The target is an EF-hand domain-containing protein from Gigasporaceae.

Target sequence: MASKLSNEELKKIFNTFDNNGNGKLSYSEIESTVLRTYPEFSSRKKVIMRAYKQADGSKNGYIEIGEFGIFLDSLNHFYELYEIFQKIDKDHDGRINFDDFKKGRKVLKLIDLSEAELKAEFDKIDMNHGGLILFDEFCNYAIKRNIAAQVH

Starting minibinder: QPSSAAEEAMRREILRRHRKKLKGGNIIEFLLLAAELRELIKSGKATEESLRKKERKFERKIREKRRQ

Here is the predicted structure of the unmutated complex.
């Protein structure tokens, strides 16, 4: 968690994002700085956007230093969830069908469930019942089940 | 003395080395490494040893997380 960083360390990172020095980070500054530092995120922009939305508690469209720790924690958390999602989404089409879900039950820590129980779990996640789980639905499910960045 | 091409090349190499091995849960530490190296170079105080020291700090943080 970003709470493990000193205030000095947090500020050092913040300053690399704050190109104008005005103490406020627009989404554009956040996205460009993440991509500049870690180009692999170009295929993971959903992770950046979701972390930005999580941290913008004031809903003013800017992340200030007081919200920046939440942004970093969310960025890290959703990146971990994206990696898990990718392990399950074998064909990388951005969707998890039930067959993928069954094959990924070890990664999801659902190894002890019967197929009927797995189907019930899948249906809880598939909120629109389209037969496919999207990354946003997966993130909501993983948060409820305490998967990935949520340790004991 | 201001930053030099050699120091900036070393920063790029350090980041390149670790970016390739980056796993989930290490993004914050990697962003901190990038920020600290940039700060040293901008301050004019960067040396090969000071840049390596920041790299070793990053490596220790990642190793400590794996030991749980």
């Amino acid at each position: 968690m970003a709470s493990k960083l000193s205030n000095e360390e947090l500020k050092k990172i913040f300053n690399t994002f704050d190109n104008n020095g005005n103490g406020k980070l627009s989404y554009s500054e956040i996205e460009s700085t993440v991509l500049r530092t870690y180009p692999e995120f170009s295929s993971r922009k959903k992770v950046i956007m979701r972390a930005y939305k999580q941290a913008d508690g004031s809903k003013n469209g800017y992340i200030e230093i007081g919200e920046f720790g939440i942004f970093l924690d969310s960025l890290n958390h959703f990146y971990e969830l994206y990696e898990i999602f990718q392990k399950i989404d074998k064909d990388h089409d951005g969707r998890i069908n039930f067959d993928d879900f069954k094959k990924g039950r070890k990664v999801l820590k659902l190894i002890d469930l019967s197929e009927a129980e797995l189907k019930a779990e899948f249906d809880k996640i598939d909120m629109n019942h389209g037969g496919l789980i999207l990354f946003d639905e997966f993130c909501n499910y993983a948060i409820k089940r305490n998967i990935a960045a949520q340790v004991h | 003395q201001p930053s030099s091409a050699a120091e900036e090349a070393m920063r790029r190499e350090i980041l390149r080395r670790h970016r390739k091995k980056l796993k989930g849960g290490n993004i914050i530490e990697f962003l901190l490494l990038a920020a600290e190296l940039r700060e040293l170079i901008k301050s004019g105080k960067a040396t090969e040893e000071s840049l390596r020291k920041k790299e070793r700090k990053f490596e220790r943080k990642i190793r400590e997380k794996r030991r749980q």

All structures here were modeled, and each binding verdict is a prediction from a computed interface score, not a measurement.

## Round 1

Changing binder Arg19 to Lys, Leu31 to Val and Leu32 to Phe underperformed badly in silico. Arg19 had rested against target Tyr38 and Pro39, Leu31 against Thr37, and Leu32 against Glu9 and Ile13. The variant could not be placed reliably, leaving no new contacts to interpret.

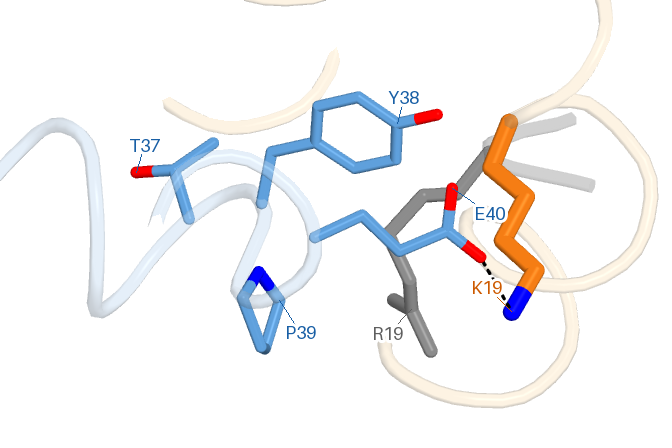
Arg19 to Lys near target Tyr38, Pro39 and Glu40, with the old side chain gray, the new one orange and target residues blue. The close-ups each come from a single predicted structure, whose polar contacts are dashed; the text follows the consensus of the predictions, so the two can differ.

## Round 2

Gly24 to Pro, Gly25 to Ser and Lys65 to Met together were predicted to boost binding, and this design became the parent. At the start of the binder's second helix, Pro24 traded a backbone hydrogen bond to target Glu83 for packing against Tyr79, Glu80 and Glu83. Ser25 only grazed target Asn76 and Glu80, which glycine's backbone had hydrogen-bonded, and position 65 stayed off the interface. Proline's rigid ring may have outweighed the lost bonds, though it was not tested alone.

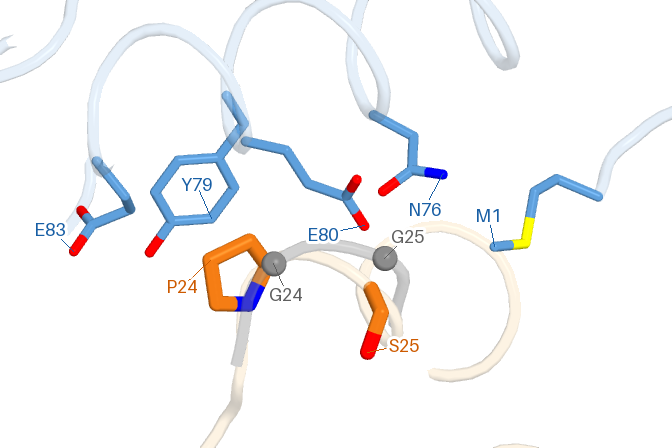
Gly24 to Pro and Gly25 to Ser beside target Asn76, Tyr79, Glu80 and Glu83.

## Round 3

With Phe30 to Tyr and Lys61 to Arg, the design outperformed the parent in silico and replaced it. Tyr30 kept phenylalanine's contact with target Thr37, hydrogen-bonded to that residue's backbone and also reached Tyr38. On the binder's third helix, Arg61 formed a salt bridge with target Glu9, which the parent's lysine had not held. Either change could have contributed.

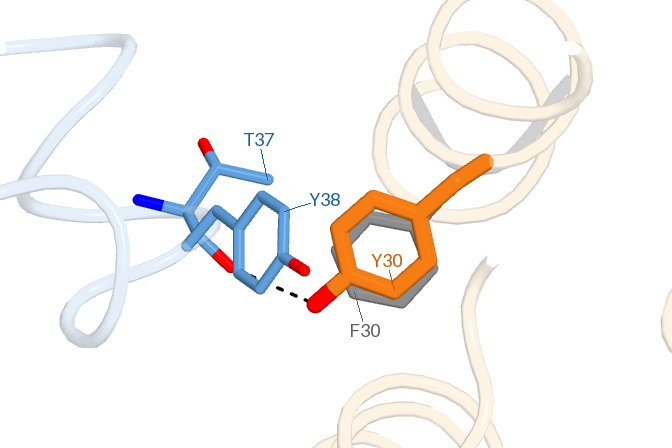
Phe30 to Tyr beside target Thr37 and Tyr38.

## Round 4

Glu7 to Met, Lys23 to Arg and Lys57 to Glu left the score about level, so the parent stayed. Binder positions 7 and 23 never engaged the target. Reversing the charge at 57 removed a salt bridge to target Glu9, which was apparently dispensable.

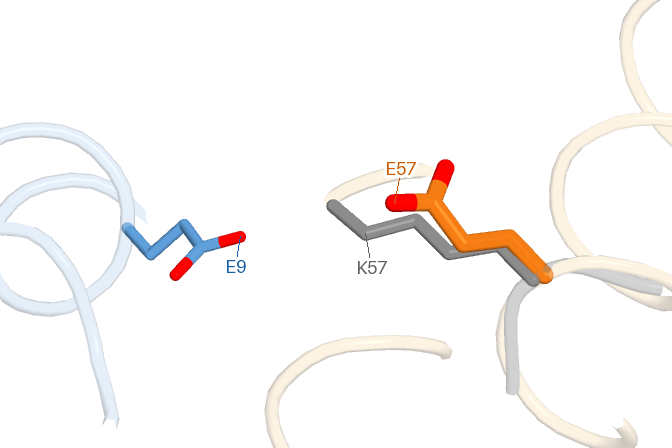
Lys57 to Glu near target Glu9.

## Round 5

The combination of Ser25 to Asn, Leu31 to Met and Arg61 to Glu was inferior by the score. Asn25 remained marginal, while Met31 shifted from target Thr37 to Phe17 and Leu75. Glu61 lost the bridge to target Glu9, a plausible cost, although binder Ile27 and Tyr30 also lost some packing.

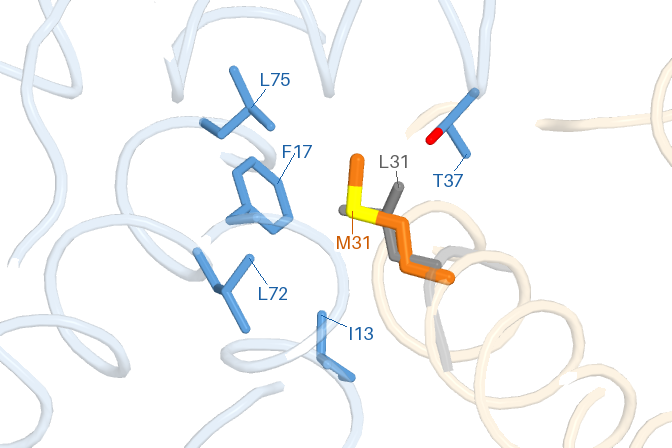
Leu31 to Met among target Ile13, Phe17, Thr37, Leu72 and Leu75.

## Round 6

Glu49 to Ala with Phe58 to Thr was predicted to diminish binding. Neither third-helix position engaged the target before or after, so contacts did not explain the result. Removing a large aromatic may have loosened the binder's own fold.

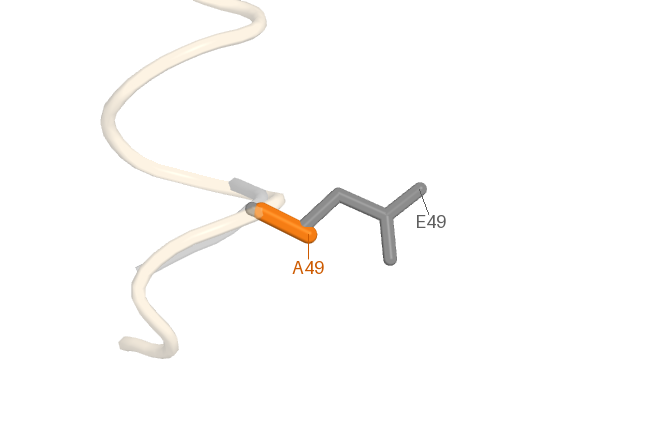
Glu49 to Ala, with no target residue close enough to draw.

## Round 7

Ser3 to Ala, Tyr30 to Phe and Leu31 to Phe roughly tied with the parent, which was retained. Position 3 lay outside the interface. Phe30 kept its packing on target Thr37 and Tyr38 but lost the hydrogen bond. Phe31 extended beyond target Thr37 to the hydrophobic Ile13, Phe17, Val34 and Leu75, without a net gain.

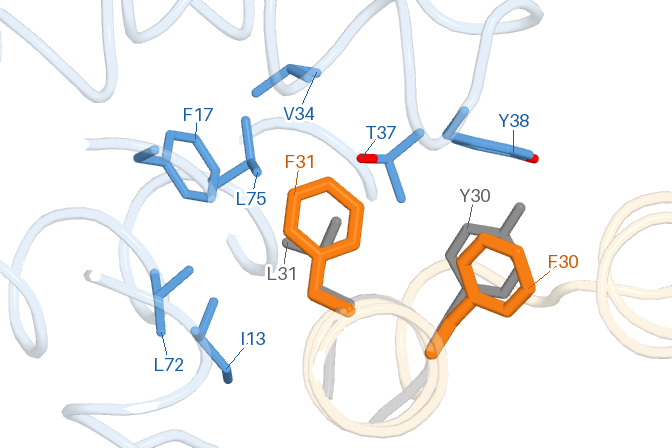
Leu31 to Phe and Tyr30 to Phe near target Ile13, Phe17, Thr37, Tyr38 and Leu75.

## Round 8

Ala35 to Leu plus Arg38 to Lys proved far inferior by the score, and no trustworthy complex emerged. Binder Ala35 had sat against Lys12 and Ile13 on a target helix, whereas Arg38 had only brushed Asn15 and Thr16. Leucine may have been too bulky for that close approach.

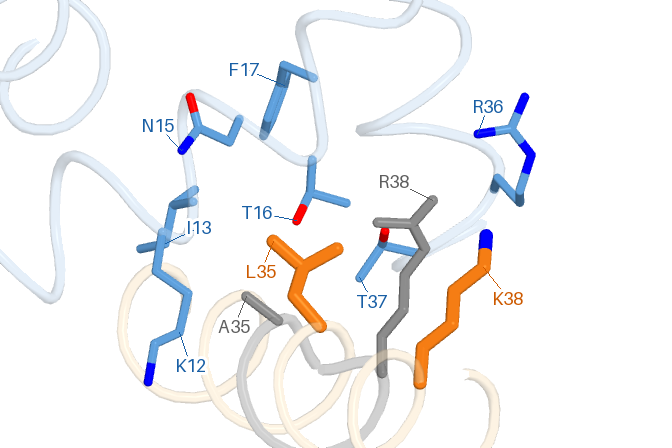
Ala35 to Leu and Arg38 to Lys near target Lys12, Ile13, Asn15 and Thr16.

## Round 9

Changing Pro24 to Tyr and Leu32 to Ala underperformed in silico. Tyr24 touched the same target residues as proline, though it lacked proline's backbone constraint. The shorter Ala32 kept target Ile13 but no longer reached Glu9, and binder Glu39 lost its salt bridge to target Lys12.

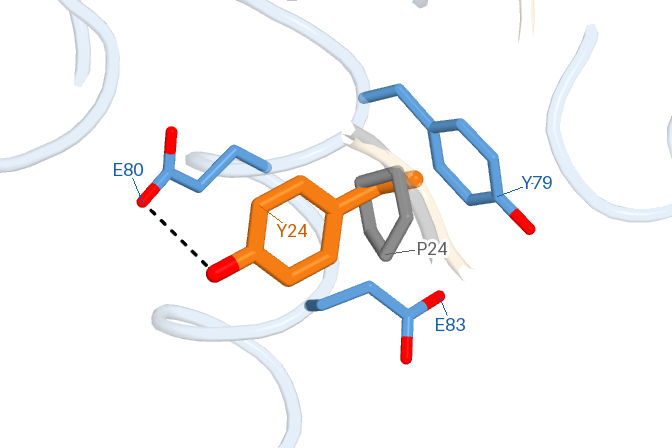
Pro24 to Tyr against target Tyr79, Glu80 and Glu83.

## Round 10

Ile28 to Tyr and Arg61 to Phe were predicted to diminish binding sharply. Binder Ile28 had nestled among target Met1, Ala2, Leu5, Leu72 and Asn76. Tyrosine kept those neighbors and added hydrogen bonds to Asp73 and the Ala2 backbone, but perhaps fitted this largely nonpolar site poorly. Uncharged Phe61 also gave up the bridge to target Glu9.

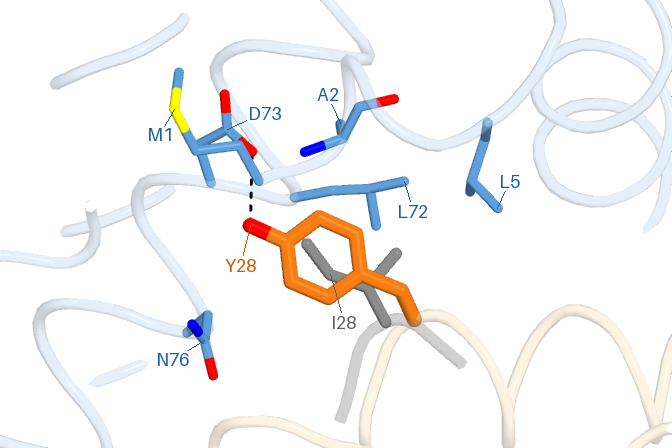
Ile28 to Tyr among target Met1, Ala2, Leu5, Leu72, Asp73 and Asn76.

## Round 11

A design carrying Tyr30 to Thr, Leu31 to Phe and Leu32 to Asn was much inferior by the score. Thr30 hydrogen-bonded to target Tyr38 but let go of Thr37, and Asn32 put a polar amide against target Leu5 and Ile13. Phe31 again made broad hydrophobic contact. Since it had been tolerated in round 7, the other changes were likelier causes.

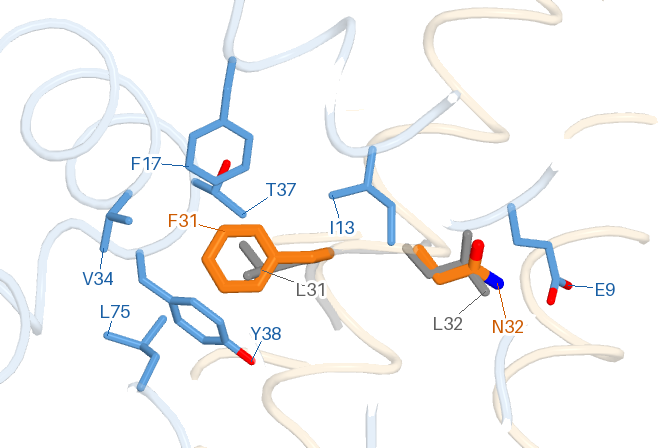
Leu31 to Phe and Leu32 to Asn near target Glu9, Ile13, Phe17, Val34 and Thr37.

## Round 12

Tyr30 to Ile, Leu32 to Met and Glu36 to Gln underperformed by a wide margin in silico. Ile30 retained target Tyr38 but lost Thr37, again suggesting that a ring was needed to span them. Met32 preserved leucine's contacts. Neutral Gln36 escaped the like charge of target Glu9 but forfeited a salt bridge with Lys12.

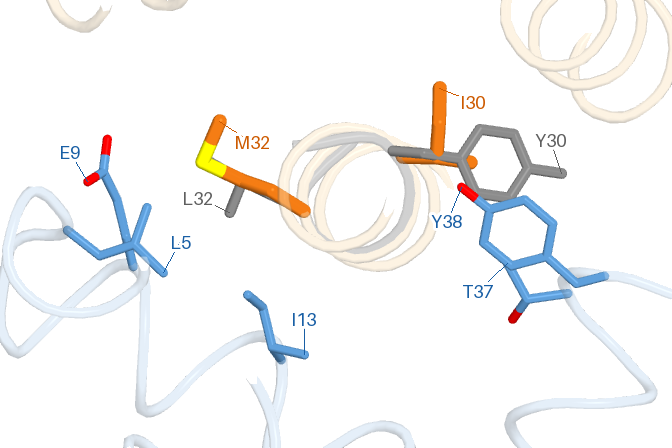
Leu32 to Met and Tyr30 to Ile near target Glu9, Ile13, Thr37 and Tyr38.

## Round 13

Predicted binding diminished with Arg19 to Lys and Ser25 to Glu. From the binder's first helix, the parent's Arg19 lay against target Tyr38 and Pro39 and formed a salt bridge with Glu40. Lysine kept only Tyr38, so positive charge alone seemed insufficient. Glu25 gained a backbone hydrogen bond to target Asn76 and touched His152, but placed negative charge near Glu80.

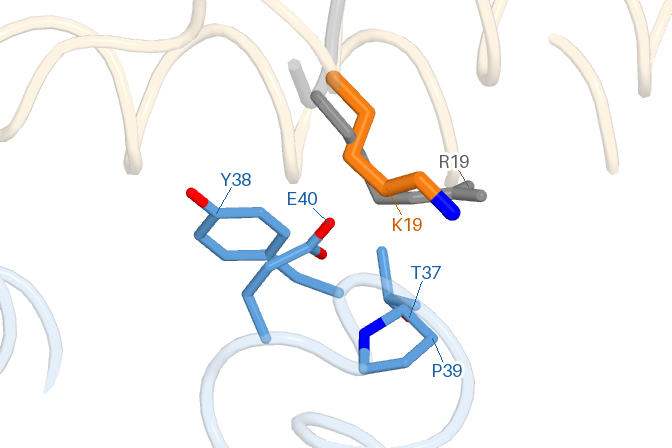
Arg19 to Lys beside target Tyr38, Pro39 and Glu40.

## Round 14

Leu31 to Phe with Lys57 to Arg made little difference to the score, and the parent stood. Arg57 preserved the bridge to target Glu9. Phe31 added target Ile13, Val34 and Leu75, while binder Ile27 lost target Tyr79. As in round 7, there was room for a ring but no evident reward.

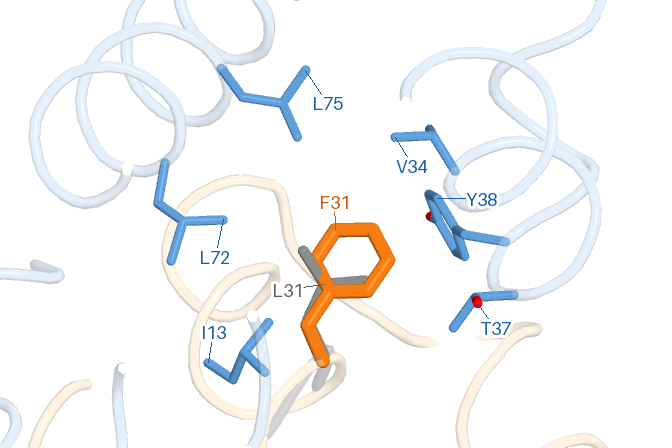
Leu31 to Phe among target Ile13, Val34, Thr37 and Leu75.

## Round 15

Ile28 to Gln and Ala35 to Arg heavily underperformed in silico. Gln28 hydrogen-bonded to target Asp73 and the Leu72 backbone but lost packing with Met1, Ala2 and Asn76. Arg35 gave up target Ile13 for a hydrogen bond to Thr16, bringing a long cationic side chain alongside Lys12. The polar bonds apparently could not replace snug packing.

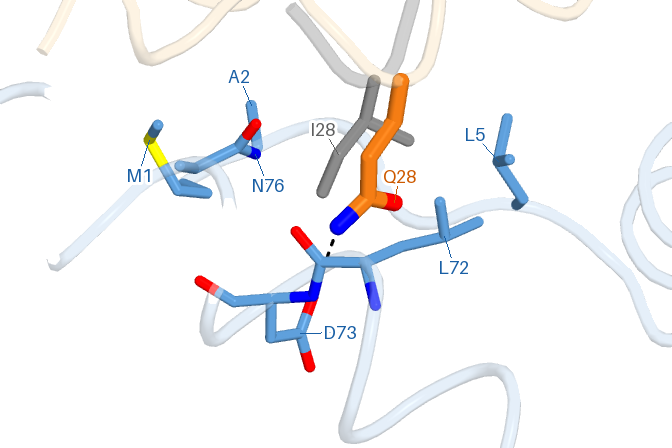
Ile28 to Gln among target Met1, Ala2, Leu5, Leu72, Asp73 and Asn76.

## Round 16

Together, Arg19 to Ile, Ser25 to Arg and Ala35 to Thr were far inferior by the score. Ile19 lost all of arginine's contacts, and Arg25 found no partner. Thr35 added target Thr16 to Lys12 and Ile13, but binder Leu22 and Pro24 lost packing, perhaps because the binder sat differently.

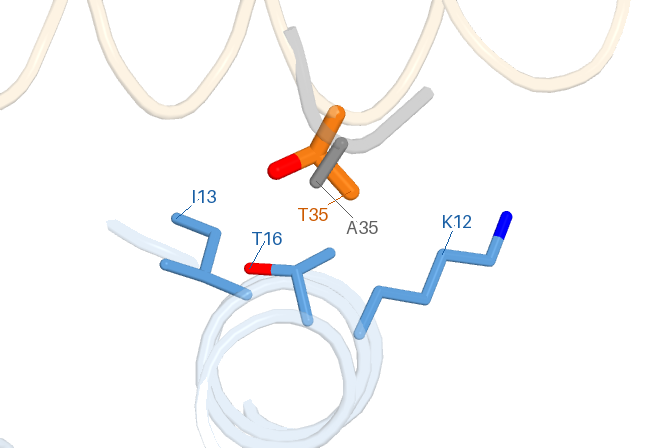
Ala35 to Thr against target Lys12, Ile13 and Thr16.

## Round 17

Ile28 to Val, Tyr30 to Thr and Ala35 to Val were predicted to diminish binding greatly. The smaller Val28 lost target Met1 and Asn76, and Thr30 again lost Thr37. Val35 reached target Thr16, while binder Arg19 lost its bridge to target Glu40. Any of the changes could have been costly.

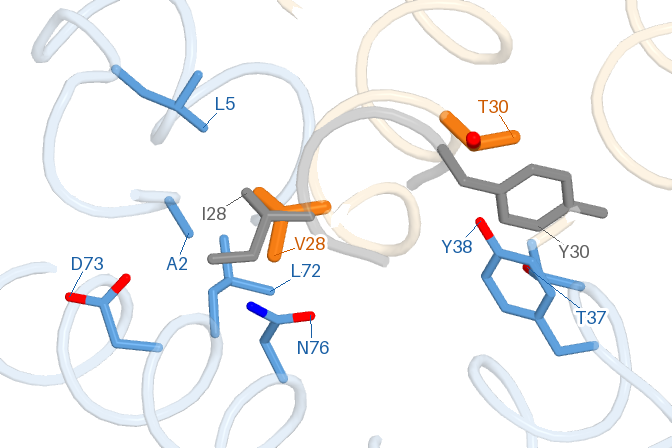
Ile28 to Val and Tyr30 to Thr near target Ala2, Leu5, Thr37, Tyr38 and Leu72.

## Round 18

The pairing of Leu32 to Phe and Arg61 to Leu underperformed in silico. Phe32 kept target Glu9 and Ile13 and added Lys12, but Leu61 could not bridge to Glu9. Every replacement of Arg61 lost that bridge and accompanied a setback, suggesting that it mattered.

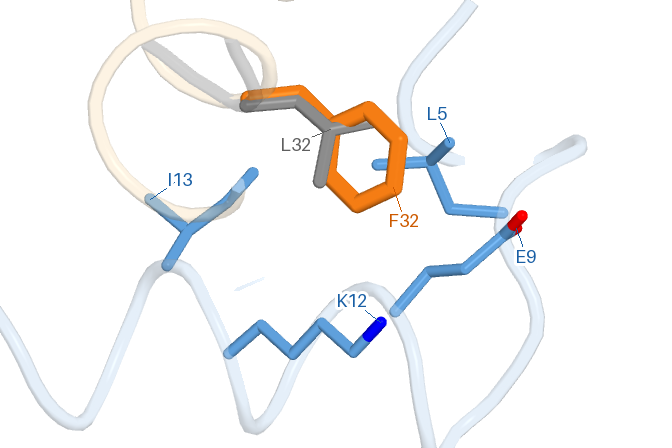
Leu32 to Phe beside target Leu5, Glu9, Lys12 and Ile13.

## Round 19

Pro24 to His and Glu36 to Gln came out inferior by the score. His24 lost proline's packing against target Tyr79, Glu80 and Glu83, and Gln36 only skimmed Lys12 where glutamate had formed a salt bridge. New hydrogen bonds from binder Arg61 and Met65 to target Lys4 evidently did not compensate.

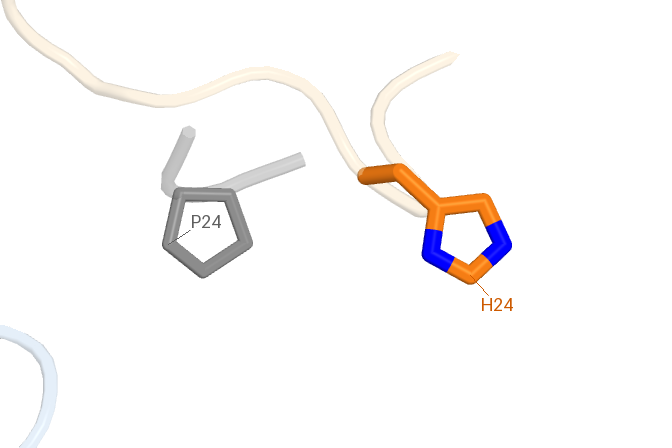
Pro24 to His, with the old binder overlaid on the new pose and no target residue near enough to draw.

## What the target wants

The best design was the round 3 parent, carrying Pro24, Ser25, Tyr30, Arg61 and Met65. It was superior to the start by the score, with a confidently modeled interface.

Final sequence: QPSSAAEEAMRREILRRHRKKLKPSNIIEYLLLAAELRELIKSGKATEESLRKKERKFERRIREMRRQ

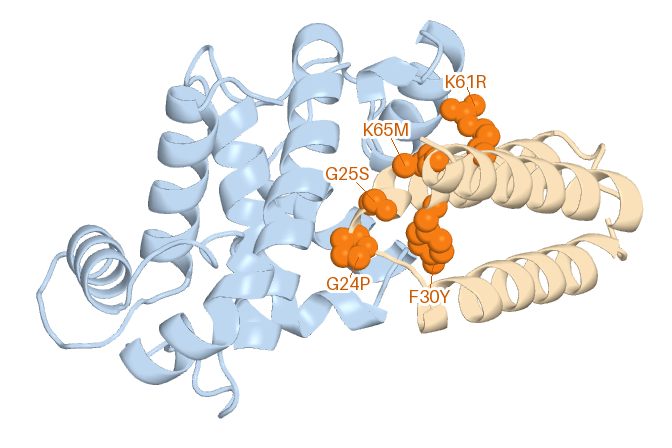
The final complex, with the target pale blue, the binder pale orange and side chains differing from the start as orange spheres.

Changes always came in groups, so individual preferences are inferences. The predictions favored a close-fitting second helix: Pro24 and Ile27 against target Tyr79, Ile28 between target Leu5 and Leu72, an aromatic at 30 across target Thr37 and Tyr38, and Leu32 and a small Ala35 against target Ile13. Binder position 31 accepted leucine or phenylalanine.

Around that core, they favored binder Arg19 facing target Glu40, Arg61 facing target Glu9, and acidic Glu36 and Glu39 facing target Lys12. The charge at 57 mattered little. They argued against enlarging Ala35, resizing Ile28 or making it polar, removing the ring at 30, or replacing Pro24 or Leu32, even when the replacement made extra contacts.